Researcher: The target is a Brix domain-containing protein, with this sequence: MNVKHLSISNYQDIQKISSSVKIIHLRKFASIKLIKKILKKNSGIEKISLSKYVYTRSNSHVFDFIEDNDIEVSIRNKGPGRPNLLETIRI

The starting antibody Fv is: VH: EVQLVQSGAEVKKPGSSVKVSCKASGYTDTNTSISWVRQAPGQGLEWMGEIARRLGIVYYAQKFQGRVTITADESTSTAYMELSSLRSEDTAVYYCARFTVNPEDLDYWGQGTLVTVSS VL: NFMLTQPHSVSESPGKTVTISCTRSSGSIDDDPVQWYQQRPGSAPTTVIYRYDERASGVPDRFSGSIDSSSNSASLTISGLKTEDEADYYCQSYDESLDSDVFGGGTKLTVL

This is the structural model for those sequences.
């Protein structure tokens, strides 16, 4: 199954979200305001992934909100270098 | 308003241990990480470790692995850093800090705790 | 793992502009956001810049941050220097491979 993935670093990156995107990687921060804007753009998001850095330094209310919207939260190291914003991952 | 209040200054002998407390007040989300950073006199900032309670994990700088223990008491909103086998070069100001990635929030630093290790 | 290198000291006259560099030894400066801290003598550090170039609340707009990918560095620029800006300045980033914060060695700014 082919799943579209998009990395988001700021509010301006929300413009890049298409209807085919299912997984959002939050590269620099996570906030309820950001998640609301993402879901307004595409209500079909299934998973939000983030680094340990973002996960441990974000308010718990953010993750409660994500889970209340039936979205899976996962933790993933970004690895060496900057994530490719057009990257598609297979699951 | 968030405040991190640390325990008072301590004078210790070589070979002993010290435990510094860091109490959060005005902050309702204690699940974010608390980090510990020290600064020897006239020197720079040195990261020691952090307690990442949301993951149930404590991370330690390699330099301090085996000598430092970082814990937290959720019921009192207090984090602790204990450094054992103290040496004179451990003389420093020890800070706790809450670092944030939220753009509408700020980092918070405790006032610092001077630990003096002398014979 | 990587180190962050800063000049040991910089000085400049009131009203002038100073730039403090922070060079990353391995991996890309773009990979992990850089913060800047100000520490006045006898005080805890305070954050002046988040995520390369975002000023913390209450910080004057004469403080700005930037990055230069070609030199693999971040910079703190302080224009219109005032004597109150005399402090130590630290850059900081995060090393995902070690799950660790990394601080630069610090820069003493003197306003003459």
């Amino acid at each position: 199954m082919n799943v579209k993935h998009l990395s988001i670093s700021n509010y301006q990156d929300i413009q890049k979200i298409s209807s085919s995107v299912k997984i959002i990687h939050l590269r620099k921060f996570a906030s309820i305001k950001l998640i609301k804007k993402i879901l307004k753009k595409n209500s079909g998001i299934e998973k939000i992934s983030l680094s340990k850095y973002v996960y441990t330094r974000s308010n718990s209310h953010v993750f409660d909100f994500i889970e209340d919207n039936d979205i899976e939260v996962s933790i993933r190291n970004k690895g060496p270098g900057r994530p490719n914003l057009l990257e598609t991952i297979r699951i | 308003e968030v405040q991190l209040v640390q325990s008072g200054a301590e004078v210790k002998k070589p070979g002993s241990s010290v435990k510094v407390s860091c109490k959060a007040s005005g902050y309702t989300d204690t699940n974010t990480s608390i980090s510990w950073v020290r600064q020897a006199p006239g020197q720079g900032l040195e990261w020691m470790g952090e307690i990442a309670r949301r993951l149930g994990i404590v991370y330690y700088a390699q330099k301090f692995q085996g000598r430092v223990t970082i814990t937290a008491d959720e019921s009192t909103s207090t984090a602790y850093m204990e450094l054992s086998s103290l040496r004179s070069e451990d003389t420093a100001v020890y800070y706790c800090a809450r670092f944030t990635v939220n753009p509408e929030d700020l980092d918070y630093w405790g006032q610092g705790t001077l630990v003096t290790v002398s014979s | 793992n990587f180190m962050l290198t800063q000049p040991h000291s910089v000085s400049e006259s009131p009203g002038k502009t100073v730039t403090i560099s922070c060079t990353r030894s391995s991996g890309s400066i773009d990979d992990d956001p850089v913060q800047w801290y100000q520490q006045r003598p006898g005080s805890a550090p305070t954050t002046v810049i988040y995520r390369y170039d975002e000023r913390a609340s209450g910080v004057p707009d004469r403080f700005s941050g930037s990055i230069d990918s070609s030199s693999n560095s971040a910079s703190l620029t302080i224009s219109g220097l005032k004597t109150e800006d005399e402090a130590d300045y630290y850059c900081q980033s995060y090393d995902e491979s070690l799950d660790s914060d990394v601080f630069g060695g610090g820069t003493k700014l003197t306003v003459l």

Modeller: All structures and outcomes here come from comparing predicted complexes, and none is measured.

Researcher: The first swap is H:Leu55 to Gly, numbering sequentially along each chain, with H: for heavy, L: for light and no prefix for the target. What happens?

Modeller: The leucine rests against Tyr55 and Thr56 on a target helix. Without it the design ranks far worse, so the start remains the parent. There is no reliable pose to read contacts from, but lost nonpolar contact and a floppier loop are plausible causes.

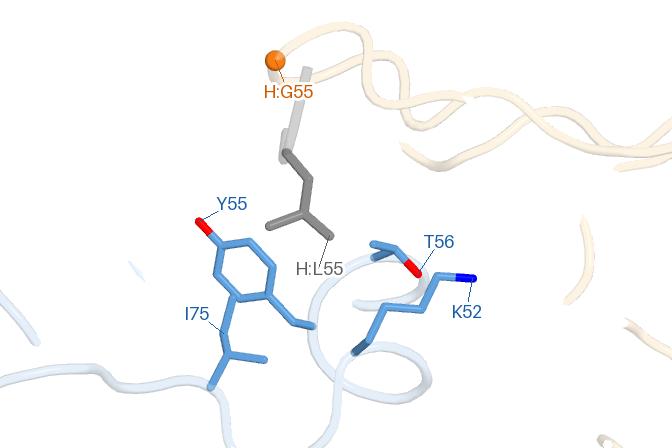
H:Leu55 to Gly overlaid on the parent's pose, with the old side chain gray, the new residue orange, and target Lys52, Tyr55, Thr56 and Ile75 blue. Throughout, dashed lines are the polar contacts of just the one model drawn; the text goes by what most predictions agree on, which may be fewer bonds.

Researcher: What about H:Asn31 to Glu together with H:Ser35 to Arg?

Modeller: The asparagine grazes Ser60 and the serine grazes Arg57. The pair ranks about level with the parent, which stays. The glutamate still only brushes Ser60, while the arginine presses against Arg57, bringing like charges together. Arg57 loses its contact with H:Phe99 and its backbone hydrogen bond with H:Val101, so gains and costs may cancel.

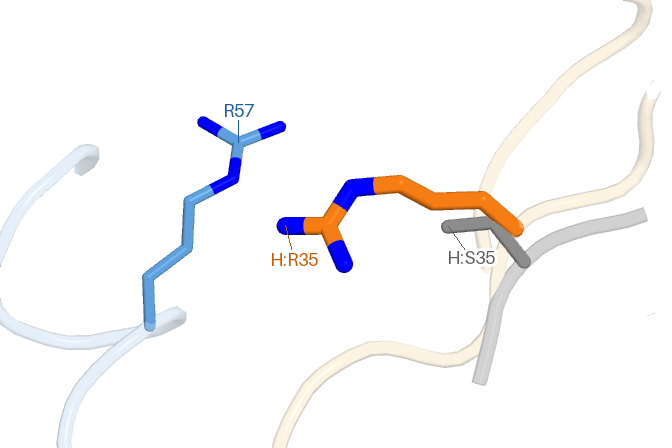
H:Ser35 to Arg beside target Arg57.

Researcher: L:Asp99 lies just within reach of Lys52. How does L:Asp99 to Glu fare?

Modeller: Computed binding is essentially unchanged, and the swap is not kept. The longer acid makes the same glancing contact, so its extra reach seems to add little.

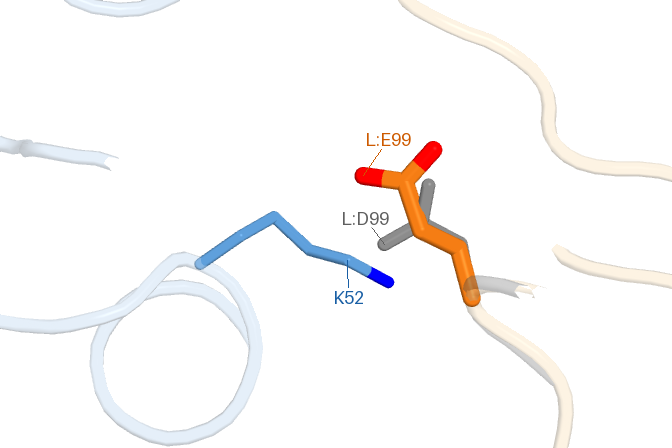
L:Asp99 to Glu near target Lys52, with the parent overlaid on the new pose.

Researcher: And H:Asp29 to Ser?

Modeller: The aspartate sits against Asn59 and Ser60, hydrogen bonding to both the backbone and side chain of Ser60. This design ranks lower. Serine holds no steady contact, and the backbone bond between H:Ser33 and Thr56 also goes. Serine is probably too short to anchor this part of CDR-H1.

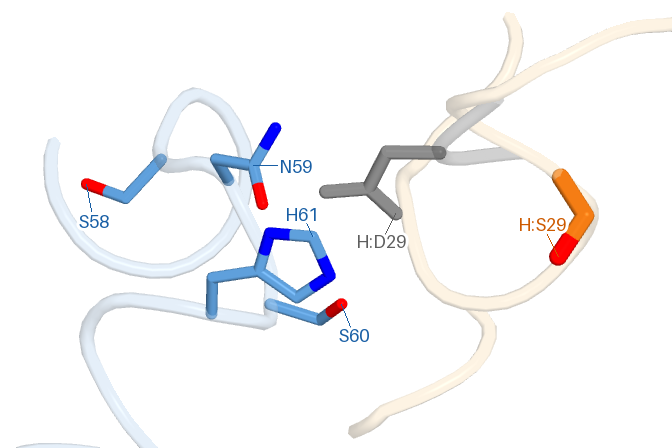
H:Asp29 to Ser with target Ser58, Asn59, Ser60 and His61.

Researcher: H:Ser33 hydrogen bonds to the backbone of Thr56. What does H:Ser33 to Thr do?

Modeller: It ranks about the same, so serine stays. Threonine leans on Thr56 without those hydrogen bonds, while H:Arg54 gains a salt bridge with Asp64. It looks like an even trade.

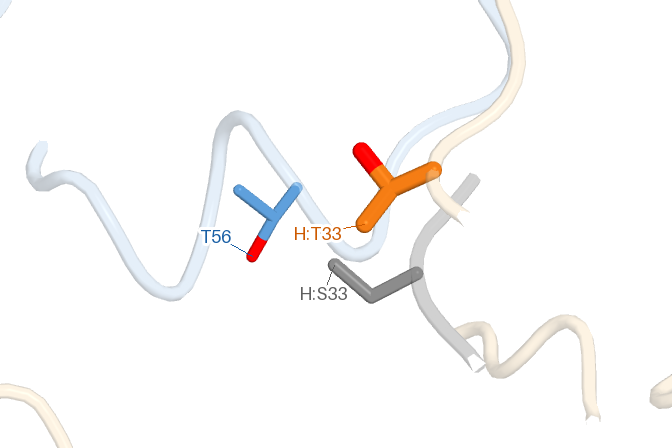
H:Ser33 to Thr beside target Thr56.

Researcher: In CDR-H2, H:Tyr59 lies against Lys52. What comes of H:Tyr59 to Trp?

Modeller: Computed binding goes up, and this design becomes the parent. Tryptophan contacts both Lys52 and Thr56, so its larger ring probably covers more of the helix. Neighbouring contacts rearrange too: H:Asn31 gains a hydrogen bond to the Tyr55 backbone as H:Arg54 loses its own.

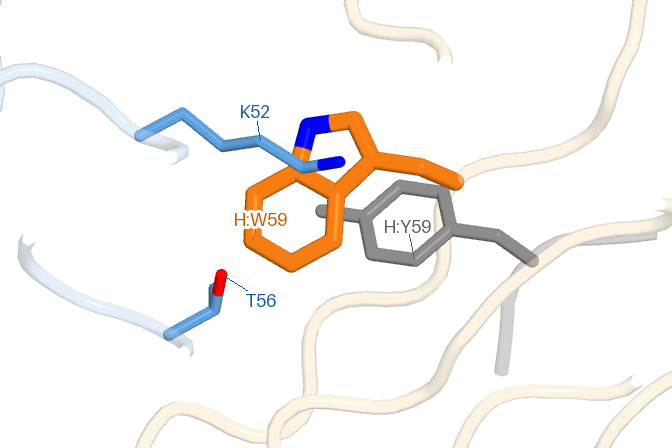
H:Tyr59 to Trp with target Lys52 and Thr56.

Researcher: In CDR-L1, L:Asp32 forms a salt bridge with Arg27. What about L:Asp32 to Met?

Modeller: The design is a better predicted binder and takes over as parent. Methionine settles against Tyr53, L:Asp31 picks up the bridge to Arg27, and L:Tyr94 gains a hydrogen bond to Lys52. The likely benefit is that a flexible nonpolar chain covers an aromatic ring while the neighbouring acid keeps the arginine paired.

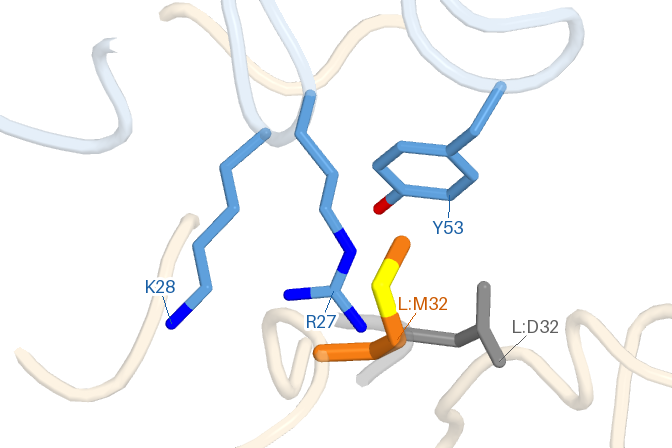
L:Asp32 to Met with target Arg27, Lys28 and Tyr53.

Researcher: H:Thr30 has no stable target contact in this parent. How does H:Thr30 to Asn compare?

Modeller: The ranking hardly moves, and the parent stays. Asparagine only skims Ser60, probably too lightly to matter.

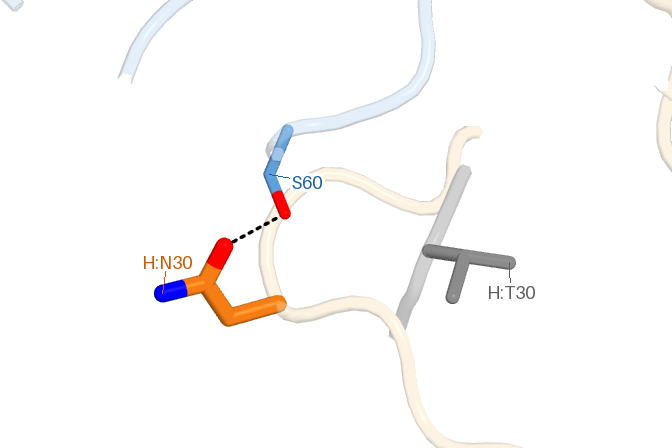
H:Thr30 to Asn near target Ser60, with the parent overlaid on the new pose.

Researcher: And H:Thr30 to Ser, at that same unengaged position?

Modeller: It also ranks level and is set aside. Serine just reaches Ser60, and H:Arg98 gains hydrogen bonds to the target backbone with no evident benefit. The position seems indifferent among these small polar residues.

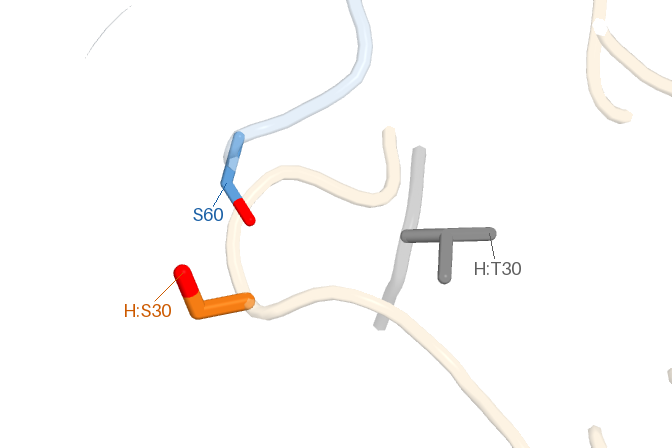
H:Thr30 to Ser near target Ser60, with the parent overlaid on the new pose.

Researcher: In CDR-H3, H:Val101 nestles among Phe29, Tyr53 and Arg57. What does H:Val101 to Trp give?

Modeller: That design is expected to be a weaker binder. Tryptophan keeps those partners, adds Lys28 and hydrogen bonds to the Arg57 backbone, but H:Asn102 loses its bond to the Ala30 backbone. The bulky ring may displace the loop from a site that valine already fits.

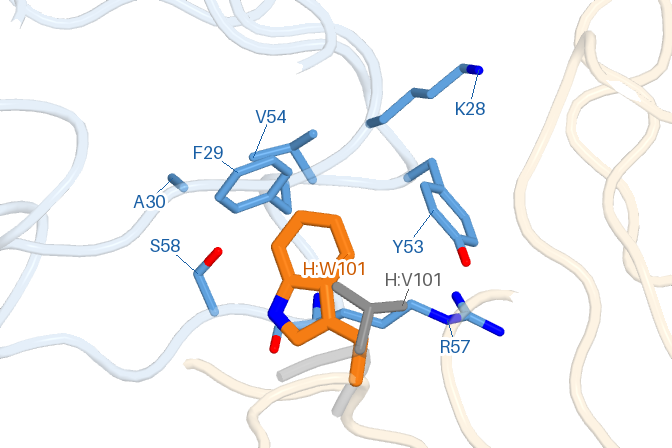
H:Val101 to Trp among target residues including Lys28, Phe29, Ala30, Tyr53 and Arg57.

Researcher: What about H:Glu50 to Asp with H:Asp105 to Glu?

Modeller: H:Glu50 forms salt bridges with Lys52 and Arg57, and H:Asp105 contacts Asn59. Computed binding holds about steady, and neither swap is kept. The shorter H:Asp50 bridges only to Lys52, while H:Glu105 grazes Arg57 and Asn59. New hydrogen bonds elsewhere, including one between H:Trp59 and Asn77, may offset the lost bridge.

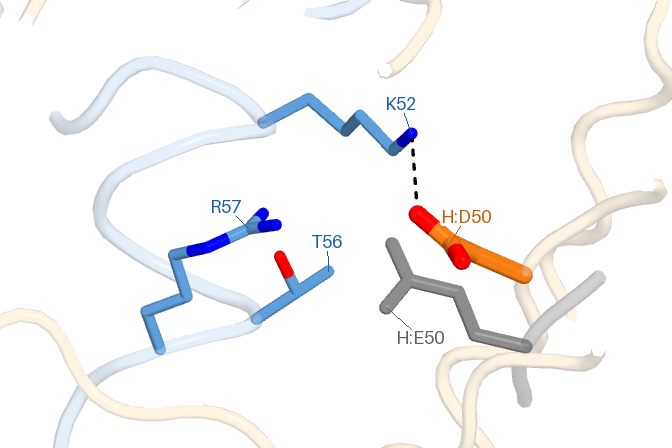
H:Glu50 to Asp with target Lys52, Thr56 and Arg57.

Researcher: How do L:Arg51 to Asn and L:Tyr94 to Gln do together?

Modeller: The arginine lies against Phe29, and the tyrosine touches Tyr53 and hydrogen bonds to Lys52. This design ranks far lower than the parent. Asparagine leaves Phe29 and only brushes Lys28 and Tyr53, while glutamine keeps Tyr53 but lacks the Lys52 bond. The pose shifts, breaking the bridges from H:Glu50 to Arg57 and from L:Asp31 to Arg27. The larger original side chains may help seat the binder, though neither swap can be blamed alone.

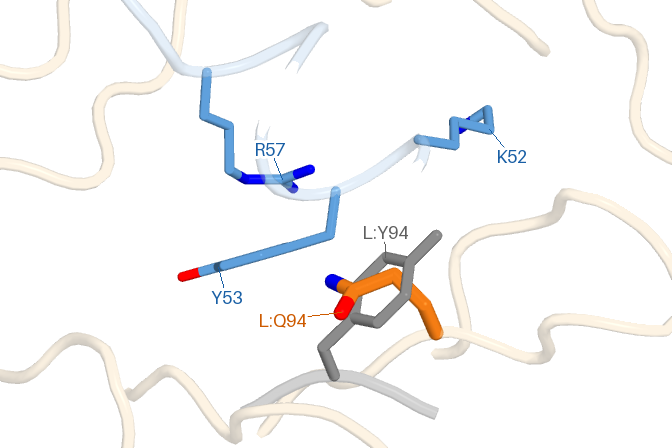
L:Tyr94 to Gln with target Lys52, Tyr53 and Arg57.

Researcher: H:Ile57 makes faint contact with Ile89. What follows from H:Ile57 to Phe?

Modeller: There is no real change in rank, so isoleucine stays. The ring meets Ile89 more fully, but that contact may be too peripheral to count.

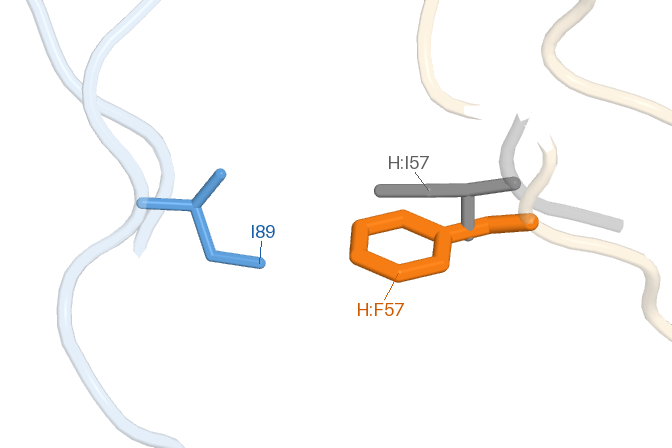
H:Ile57 to Phe beside target Ile89.

Researcher: L:Pro33 rests against Lys28 and Tyr53. What about L:Pro33 to Ile?

Modeller: The design ranks alongside the parent and does not replace it. Isoleucine keeps only the Lys28 contact, and L:Tyr52 gains a hydrogen bond to that lysine. Exchanging one nonpolar residue for another apparently offers little here.

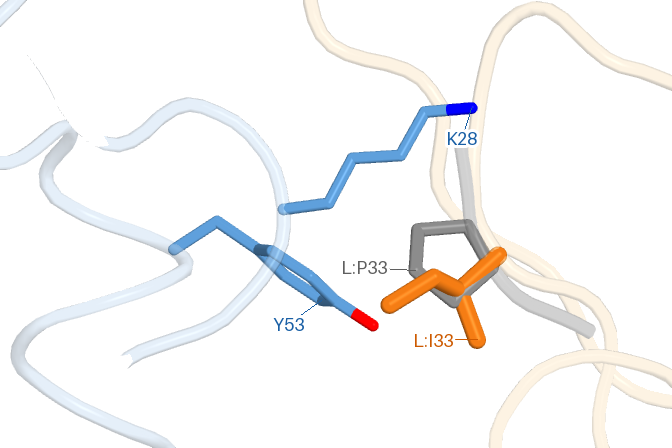
L:Pro33 to Ile with target Lys28 and Tyr53.

Researcher: And H:Asn102 to Asp combined with L:Pro33 to Asp?

Modeller: The asparagine hydrogen bonds to the Ala30 backbone, and the proline again touches Lys28 and Tyr53. This design ranks higher and becomes the parent. H:Asp102 now lies against Ser31, and L:Asp33 forms a salt bridge with Lys28. CDR-H3 also engages further, with H:Val101 reaching Val54, H:Pro103 meeting Phe29 and H:Glu104 bonding to the Lys33 backbone. Pairing the lysine's charge and reseating the loop could both help, but the two swaps' effects cannot be separated.

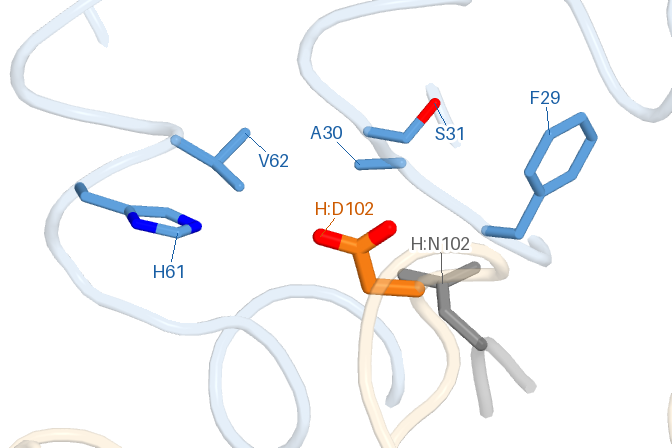
H:Asn102 to Asp with target Phe29, Ala30, Ser31, His61 and Val62.

Researcher: H:Glu50 still bridges Lys52 and Arg57 in this parent. What does H:Glu50 to Asp do alone?

Modeller: Computed binding goes down, so glutamate stays. Aspartate again holds only Lys52, the pose moves, and H:Thr32 loses contact with Arg57 and Ser58. Glutamate's extra methylene probably lets it reach both charges. The earlier level result involved a second swap and a different parent, either of which might have masked the cost.

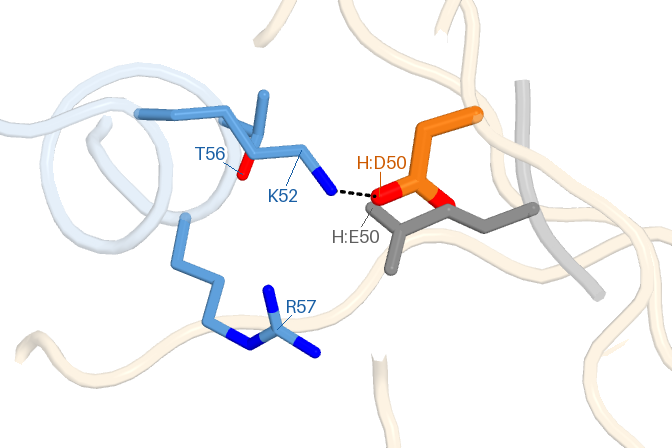
H:Glu50 to Asp with target Lys52, Thr56 and Arg57.

Researcher: What about H:Ser35 to Tyr with L:Asp30 to Trp?

Modeller: The serine grazes Arg57, and the aspartate hydrogen bonds through its backbone to Lys28. The result is a far poorer predicted binder. Tryptophan preserves that backbone bond, and tyrosine presses against Thr56 and Arg57, hydrogen bonding to both. However, H:Asp29 no longer rests on Ser60, and H:Asn31 loses contacts with Tyr55. The tyrosine may wedge CDR-H1 away, although bulky arginine was tolerated there in another pair. Removing an acid near Lys28 could also contribute.

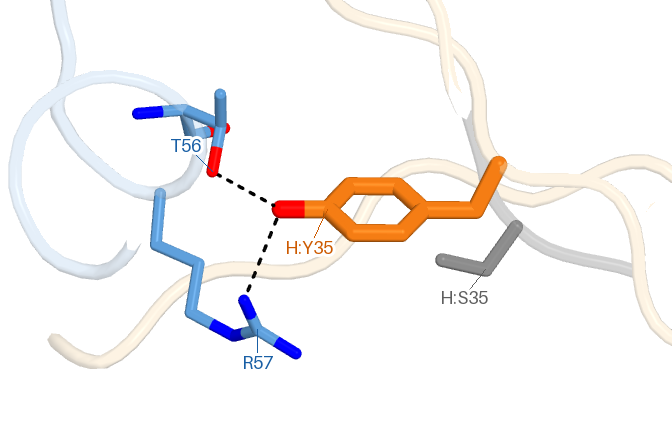
H:Ser35 to Tyr with target Thr56 and Arg57.

Researcher: Which design ranks best overall?

Modeller: The one carrying H:Tyr59 to Trp, L:Asp32 to Met, H:Asn102 to Asp and L:Pro33 to Asp. It ranks far better than the start, and its interface is confidently predicted. Its sequence is: VH: EVQLVQSGAEVKKPGSSVKVSCKASGYTDTNTSISWVRQAPGQGLEWMGEIARRLGIVWYAQKFQGRVTITADESTSTAYMELSSLRSEDTAVYYCARFTVDPEDLDYWGQGTLVTVSS VL: NFMLTQPHSVSESPGKTVTISCTRSSGSIDDMDVQWYQQRPGSAPTTVIYRYDERASGVPDRFSGSIDSSSNSASLTISGLKTEDEADYYCQSYDESLDSDVFGGGTKLTVL

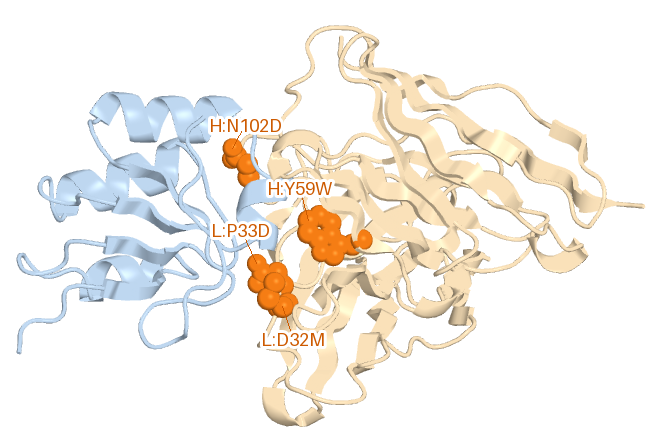
The whole final complex, with the target pale blue, the binder pale orange and side chains that differ from the start as orange spheres.

Researcher: What does this target want from a binder?

Modeller: The predictions favor acids placed to meet its basic residues: H:Glu50 spanning Lys52 and Arg57, L:Asp101 at Arg57, L:Asp31 and L:Glu96 at Arg27, and L:Asp33 at Lys28, whose benefit is seen only together with H:Asp102.

They also favor nonpolar cover over the helix from Lys52 to Arg57, with leucine at H:55, tryptophan at H:59, methionine at L:32 and compact valine at H:101, which also meets Phe29. H:Asp29 supplies hydrogen bonds at Ser60, and L:Tyr94 combines ring contact with a hydrogen bond to Lys52.

They disfavor glycine at H:55, shortening H:Asp29 or H:Glu50, and a bulky ring at H:101. They also argue against pairing L:Asn51 with L:Gln94, or H:Tyr35 with L:Trp30. Conservative swaps at H:30, H:57 and L:99 change little, and a bigger side chain's new contacts need weighing against those its neighbours lose.